The target is a thioesterase domain-containing protein from Penicillium, possibly just one domain of the full protein. The site lies mostly on beta strands and their neighbouring loops, and offers a mix of hydrophobic and charged side chains. The binder was a nanobody.

Target sequence: MMNSLLQGYRPTFKPHPLGREAESLLLLSPAQQMCYYNGKLFGGYIALLMDRIIADCCKPAVTAYLNTSYLQSVPPTAPILLRAWPDRVEGRKIFLKGSLQIPGKASQDWIEAVKTEALFIGPKDPE

Starting nanobody: QVQLQESGGGLVQPGGSLRLSCAASGRTGNIILRSWFRQAPGKEREFVAVARVANGETFYADSVQGRFTVSRDDAKNTVYLQMNSLKPEDTAVYYCAIMKELSPHTGKEYWGQGTQVTVSS

Backbone model:
Amino acid sequence: MMNSLLQGYRPTFKPHPLGREAESLLLLSPAQQMCYYNGKLFGGYIALLMDRIIADCCKPAVTAYLNTSYLQSVPPTAPILLRAWPDRVEGRKIFLKGSLQIPGKASQDWIEAVKTEALFIGPKDPE
Amino acid sequence: QVQLQESGGGLVQPGGSLRLSCAASGRTGNIILRSWFRQAPGKEREFVAVARVANGETFYADSVQGRFTVSRDDAKNTVYLQMNSLKPEDTAVYYCAIMKELSPHTGKEYWGQGTQVTVSS
Repeated sequence: MMNSLLQGYRPTFKPHPLGREAESLLLLSPAQQMCYYNGKLFGGYIALLMDRIIADCCKPAVTAYLNTSYLQSVPPTAPILLRAWPDRVEGRKIFLKGSLQIPGKASQDWIEAVKTEALFIGPKDPE
Repeated sequence: QVQLQESGGGLVQPGGSLRLSCAASGRTGNIILRSWFRQAPGKEREFVAVARVANGETFYADSVQGRFTVSRDDAKNTVYLQMNSLKPEDTAVYYCAIMKELSPHTGKEYWGQGTQVTVSS
């Protein structure tokens, strides 16, 4: 499978009333540090990471959409904290949120560099 | 709230070793990350190491990989940074930090005051 793209991705989970929350901390290997522009991690790769952390909240549901906002550039060498959680459930529709945080330069707090609002569709039949 | 105290900094020759300590006191619950950062004069603060509390994974900046090691003593609420094979470019103020999850999906970072490490011949 695509293990090289997800090297170091090791999500942990905690219970949520609508399912589970997922979290993974990731420091990219040189092979994963995909930049389209100097000093900025490739937005398509970021979307892949967001889809993966969000999917881990609701497997085996499948992605209907990912509405991703790129709020600040992500340096390819920064540690990234990926987090995802369910927002609401309407039948088979599972609405989720995701966050990618990086250490702040000017502030002491980690900042949200990317956020995603997503819709996943659960299986037609109960597991 | 939580308070962090670094110690163990000092002057050392190139090739030497130091062990930094970061003791946590006060409200130490809900910690999700434990980190080390450093800042040399005239430079931006840079990541050195981070550990996930949930599973014990540790990550290191490329510039220190193989030379620095994070360990912890949970009974003392203390994290250590063992620094071996020190180089002049490791000279910096070293800060420990933690991230606590204070409200859902929101982390708050707390920082120590820093400890100076100087590597020179």

The structures and outcomes below were all computed, and no affinity was measured. Numbering runs sequentially along each chain rather than following an antibody scheme. Mutations always belong to the nanobody, and each design was built on and compared with the incumbent, the best design up to that point.

The first design, F59R, replaced a CDR2 phenylalanine that rested against the target's L25 and L27. It was predicted to weaken binding greatly, and no reliable complex emerged. Leucines offer nothing to compensate a charge, so arginine was probably a poor substitute for the aromatic ring.

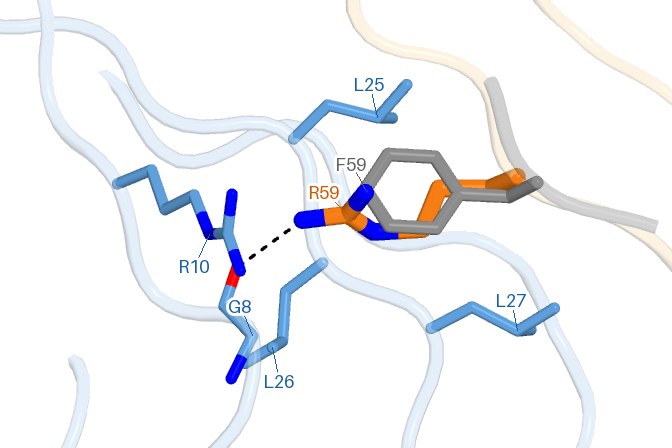
F59R beside the target's R10, L25, L26 and L27, with the old side chain in gray, the new one in orange and target residues in blue. Only one of the repeated predictions is pictured each time, with dashes for its possible hydrogen bonds; the text goes by what most predictions agree on, which may be fewer bonds.

A54D, also in CDR2, changed an alanine that only grazed the target's T12. This design ranked far worse and had no dependable pose. There may have been no room for a carboxylate, or no partner for its charge.

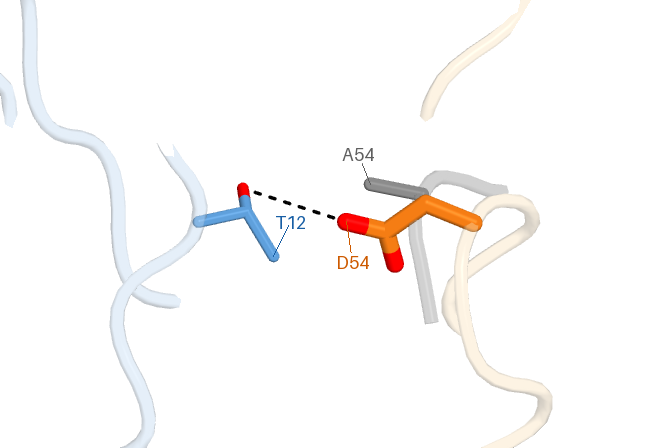
A54D next to the target's T12.

E57Q removed the charge from a CDR2 glutamate that formed a salt bridge with the target's R10. The mutation was predicted to be beneficial, and it was carried forward. Glutamine stayed against R10 and hydrogen-bonded to the backbone of the target's G8, while the nanobody's R52 settled against the target's T12. An exposed salt bridge often gains little over contact with water, and this one was apparently dispensable.

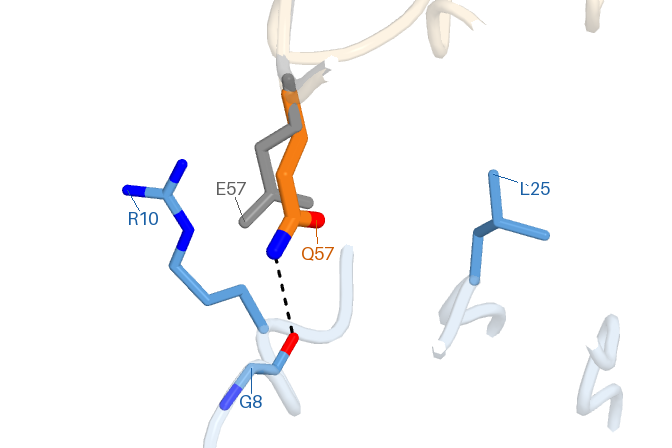
E57Q with the target's G8, R10 and L25.

L33P+E109T altered CDR1 and CDR3 together. L33 had leaned on the target's W110, and E109 had touched and hydrogen-bonded to the target's D109 and W110. The pair was far inferior by the score, with no trustworthy placement. Proline could have distorted CDR1, or threonine could have been too short, but their effects could not be separated.

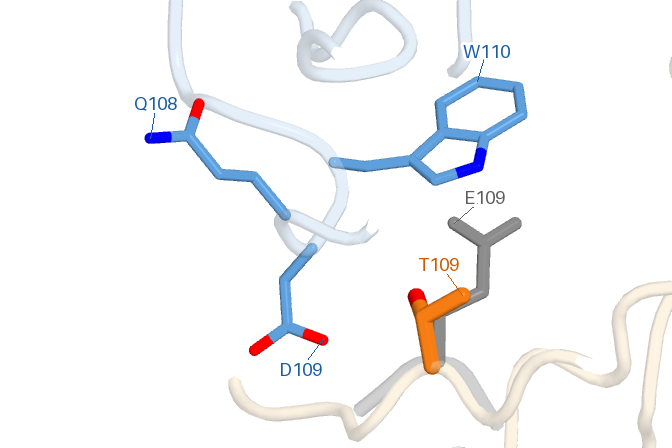
E109T overlaid on the incumbent's pose, near the target's Q108, D109 and W110.

E109N swapped that same glutamate, with its bonds to the target's D109 and W110, for a shorter, neutral amide. It ranked worse. Asparagine still touched both residues and bonded to the W110 backbone, but the bond to D109 went. The nanobody's K108 also lost a salt bridge to D109, and its Q57 let go of the target's G8 and R10. Glutamate's longer reach may have helped to seat the loop.

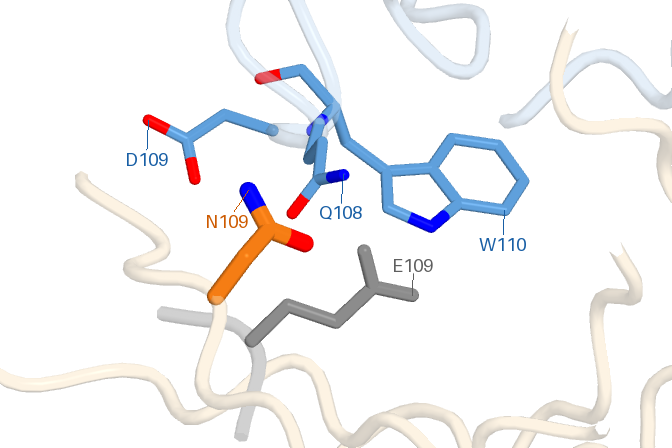
E109N with the target's Q108, D109 and W110.

In F59M+T106S, the phenylalanine lay across the target's L25, L26 and L27, while the CDR3 threonine merely brushed the target's R83. Predicted binding weakened sharply, and the complex could not be modelled with confidence. Taken with F59R, this suggested that the leucines favor a flat, rigid ring over a flexible chain, although T106S may have contributed.

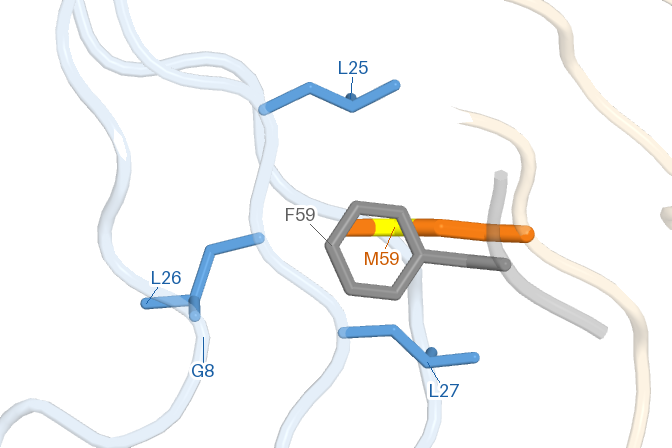
F59M against the target's G8, L25, L26 and L27.

R52H+N55D reworked the middle of CDR2. R52 had made a salt bridge with the target's E23, hydrogen bonds to T12 and the backbones of R10 and E23, and contact with L25. N55 had touched the target's T12 and bonded to the R10 backbone. The design was superior by the score and became the incumbent. H52 hydrogen-bonded to E23 and stayed against L25, and D55 formed a salt bridge with R10. The nanobody's L33 also reached the target's L81, and its V50 reached W110, though Q57 lost its bond to the target's G8 and K108 its salt bridge. The smaller histidine may have let the hydrophobic surfaces close up, but neither mutation was tested alone.

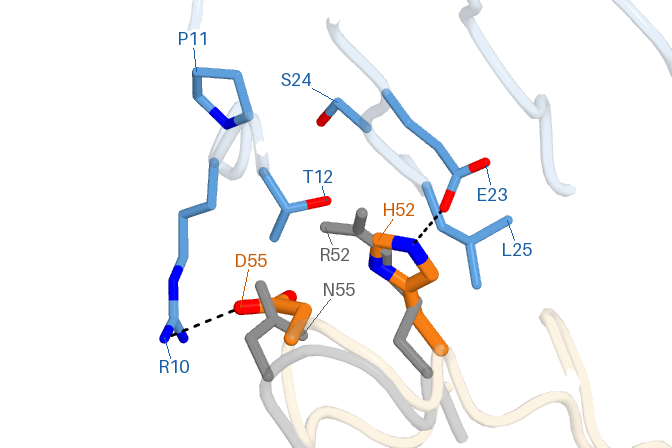
R52H+N55D among the target's R10, T12, E23 and L25.

L33D+M99V changed neighbours at the interface: L33 touched the target's L25, L81 and W110, and M99 in CDR3 shared the latter two. The pair was predicted to be strongly deleterious and gave no credible pose. Burying aspartate among hydrophobic side chains is costly, and the shorter valine may also have left a gap.

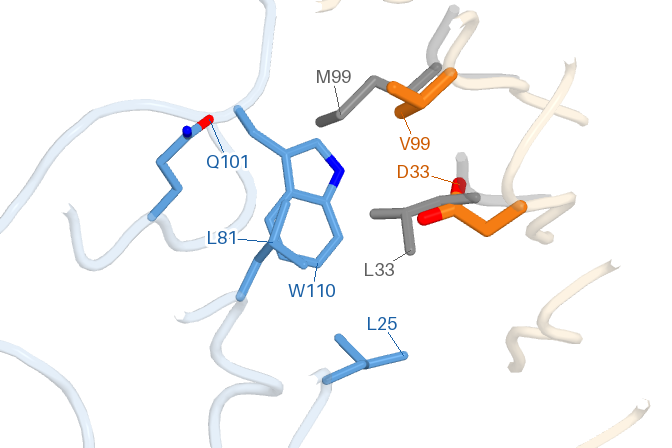
L33D+M99V overlaid on the incumbent's pose, with the target's L25, L81, Q101 and W110.

A54S added a hydroxyl to the alanine, which by now sat against the target's T12. It was predicted to be neutral and was not kept. Serine hydrogen-bonded to T12, and the nanobody's W111 picked up the target's Q108, yet these additions brought no gain. Together with A54D, this suggested a position that tolerates small, uncharged residues.

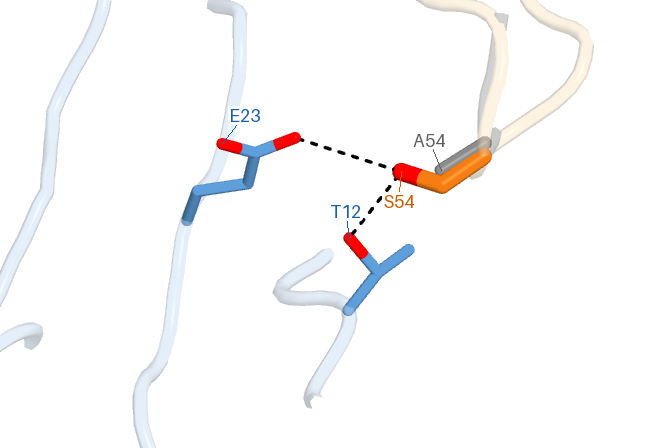
A54S near the target's T12 and E23.

I32E+V50P+E101N spanned all three CDRs. I32 had skimmed the target's E23, V50 had contacted its L25, P79 and W110, and E101 had formed salt bridges with its K14 and R83. The design ranked far worse, and its placement was uncertain. Any of the mutations could have been responsible, by setting acid beside acid, disrupting a strand with proline or removing the salt bridges.

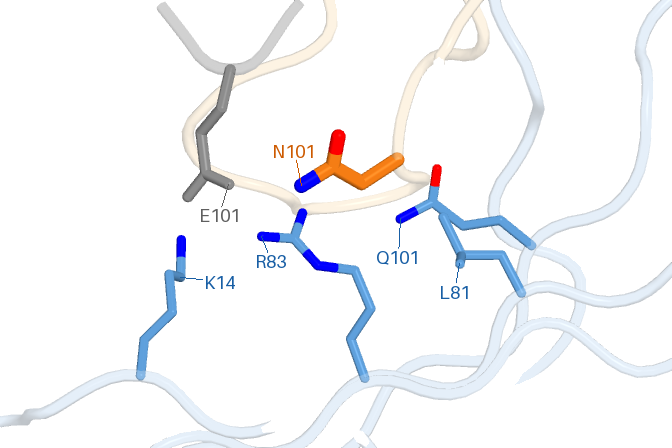
E101N overlaid on the incumbent's pose, with the target's K14, L81, R83 and Q101.

M99W+K108L enlarged the methionine lying against the target's L81 and W110 and replaced a lysine that then had no steady contact. A large loss of binding was predicted. Tryptophan lost L81 and only glanced off the target's R83, Q101 and W110, while L108 found no lasting partner. The bulky ring probably could not fit where methionine had, though K108L was not tested separately.

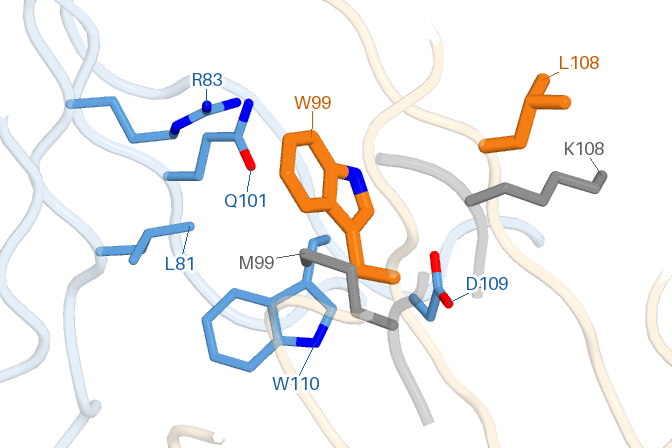
M99W+K108L near the target's L81, R83, D109 and W110.

E101D shortened the acid that paired with the target's K14 and R83 and lay close to its E21 and E23. The design ranked level with the incumbent, which stayed. Aspartate kept both salt bridges and no longer approached E23, while the nanobody's D55 lost some contact with the target's R10. Either length of acid seemed able to serve here.

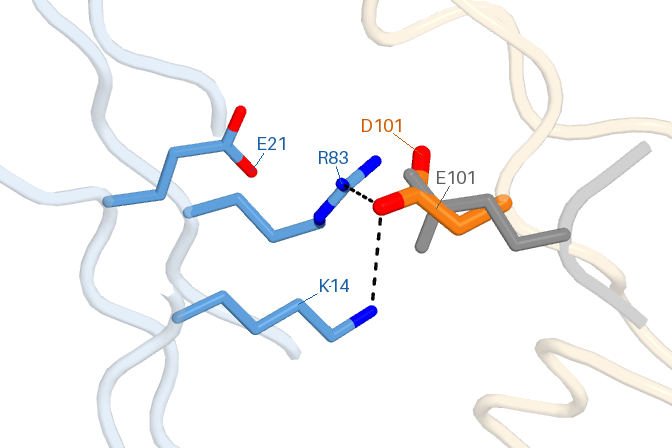
E101D with the target's K14, E21 and R83.

L33F put an aromatic ring in place of the leucine nestled among the target's L25, L81 and W110. It was far inferior by the score. Phenylalanine kept L81 and W110 but lost L25, and the nanobody's V50 and M99 parted from W110 and L81, respectively. The larger ring probably wedged the surfaces apart, so being hydrophobic was not enough.

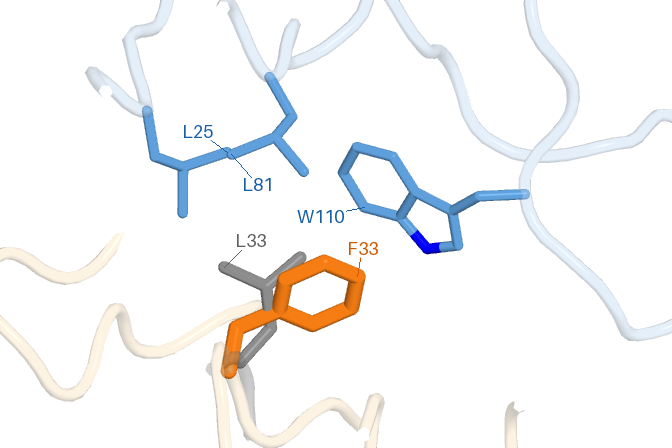
L33F among the target's L25, L81 and W110.

Q57V+P104S+G107T replaced a glutamine hydrogen-bonded to the target's R10, a CDR3 proline with no steady contact, and a glycine just within reach of the target's R83. The combination was predicted to strengthen binding and became the incumbent. V57 only brushed the target's R10 and L25, and S104 had no regular partner, but T107 hydrogen-bonded to the target's Q101. The nanobody's I32 gained contact with the target's L81, its S35 bonded to W110, and its D55 shifted from R10 to T12. A better-seated CDR3 is one plausible explanation, but no single mutation could be credited.

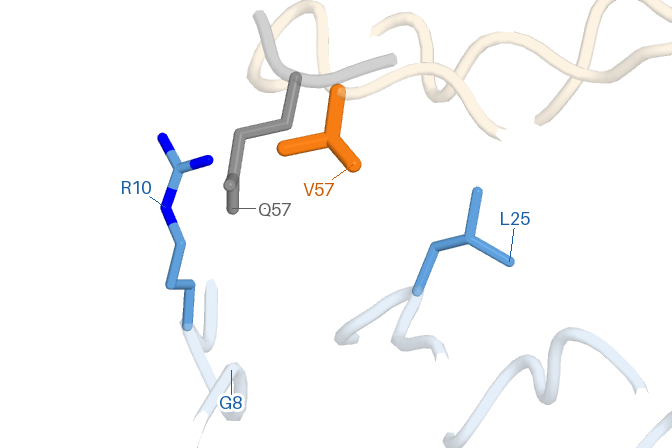
Q57V near the target's G8, R10 and L25.

H52Y+H105E exchanged two histidines. H52 had bonded to the target's E23 and touched L25, while H105 had bonded to the target's E21 and R83 backbone and rested on W85. The pair ranked far worse, leaving no convincing complex. Glutamate would probably repel E21, and tyrosine may have been too bulky or too stiff for its slot.

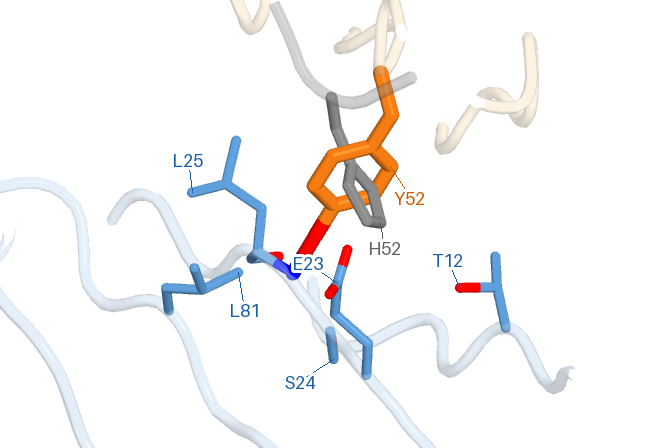
H52Y with the target's T12, E23, L25 and L81.

In I32M+L33D+V57A, I32 had touched the target's L81, L33 had met its L25, L81 and W110, and V57 had lightly contacted its R10 and L25. The design was predicted to be highly deleterious, and its pose was unresolved. Aspartate in the hydrophobic cluster was again a likely cause, though again it came with other mutations.

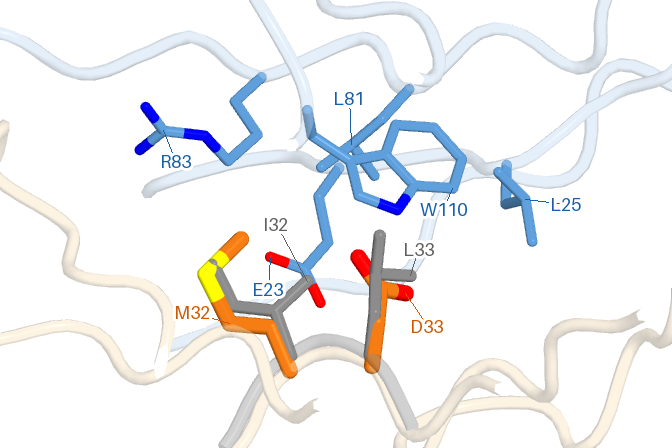
L33D+I32M overlaid on the incumbent's pose, with the target's E23, L25, L81 and W110.

L33I+T107Y swapped the leucine among the target's L25, L81 and W110 for its isomer, and enlarged the threonine bonded to the target's Q101. The design was inferior by the score. Tyrosine traded Q101 for contact and a hydrogen bond with the target's R83. Isoleucine lost L25, as phenylalanine had, and the nanobody's I32 and S35 lost their contacts with L81 and W110. Leucine's particular branching may matter, although the tyrosine could share the blame.

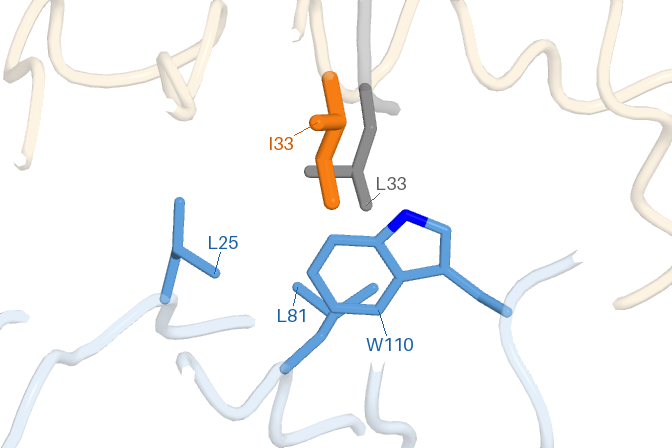
L33I among the target's L25, L81 and W110.

V50W+H105M replaced the valine against the target's L25 and W110, along with the histidine that engaged its E21, R83 and W85. Binding was predicted to weaken substantially, with no reliable docking. Tryptophan probably overfilled the space, and methionine could not replace histidine's side-chain hydrogen bond, so either could explain the result.

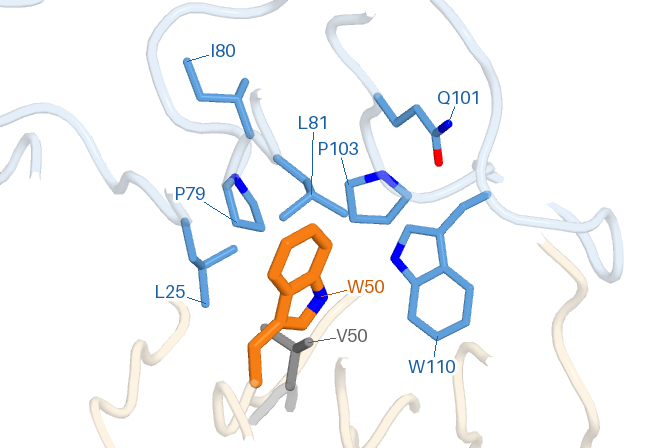
V50W surrounded by the target's L25, P79, L81, P103 and W110.

The best design overall carried R52H+N55D+E57V+P104S+G107T, with position 57 having passed through glutamine. It ranked far better than the starting nanobody, and its interface was predicted with confidence.

Final nanobody: QVQLQESGGGLVQPGGSLRLSCAASGRTGNIILRSWFRQAPGKEREFVAVAHVADGVTFYADSVQGRFTVSRDDAKNTVYLQMNSLKPEDTAVYYCAIMKELSSHTTKEYWGQGTQVTVSS

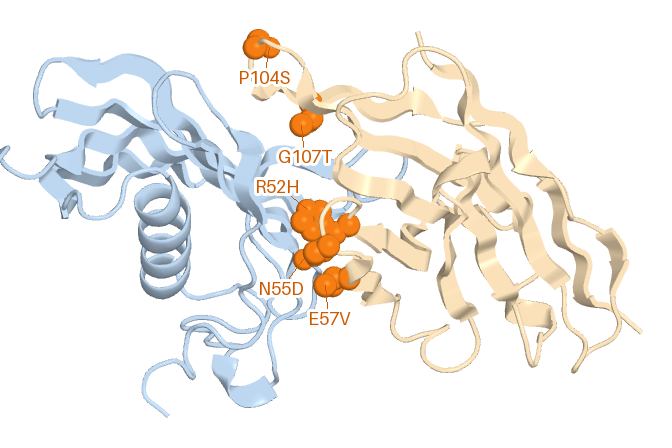
The whole final complex, with the target in pale blue, the nanobody in pale orange and the side chains that differ from the start as orange spheres.

For this target, the predictions favor a closely fitted hydrophobic core. Its L25, L81 and W110 were best covered by medium-sized side chains, namely the nanobody's L33, V50 and M99, with I32 alongside. Its run from L25 to L27 was best met by the aromatic ring of F59.

Around that core, the favored nanobody had histidines at 52 and 105 facing the target's E23 and E21, and an acid at 101, either glutamate or aspartate, for the target's K14 and R83. It kept a small, uncharged residue at 54 and glutamate at 109 beside the target's W110. A neutral residue suited 57, while D55 and T107 were supported only as parts of combinations.

The predictions argue against charge at 54 or 59 and against extra bulk at 33. Less directly, they also disfavor charge at 33, proline at 33 or 50, and tryptophan at 50 or 99. An added hydrogen bond or salt bridge was no guarantee of a better rank, so the fit of the core deserves priority.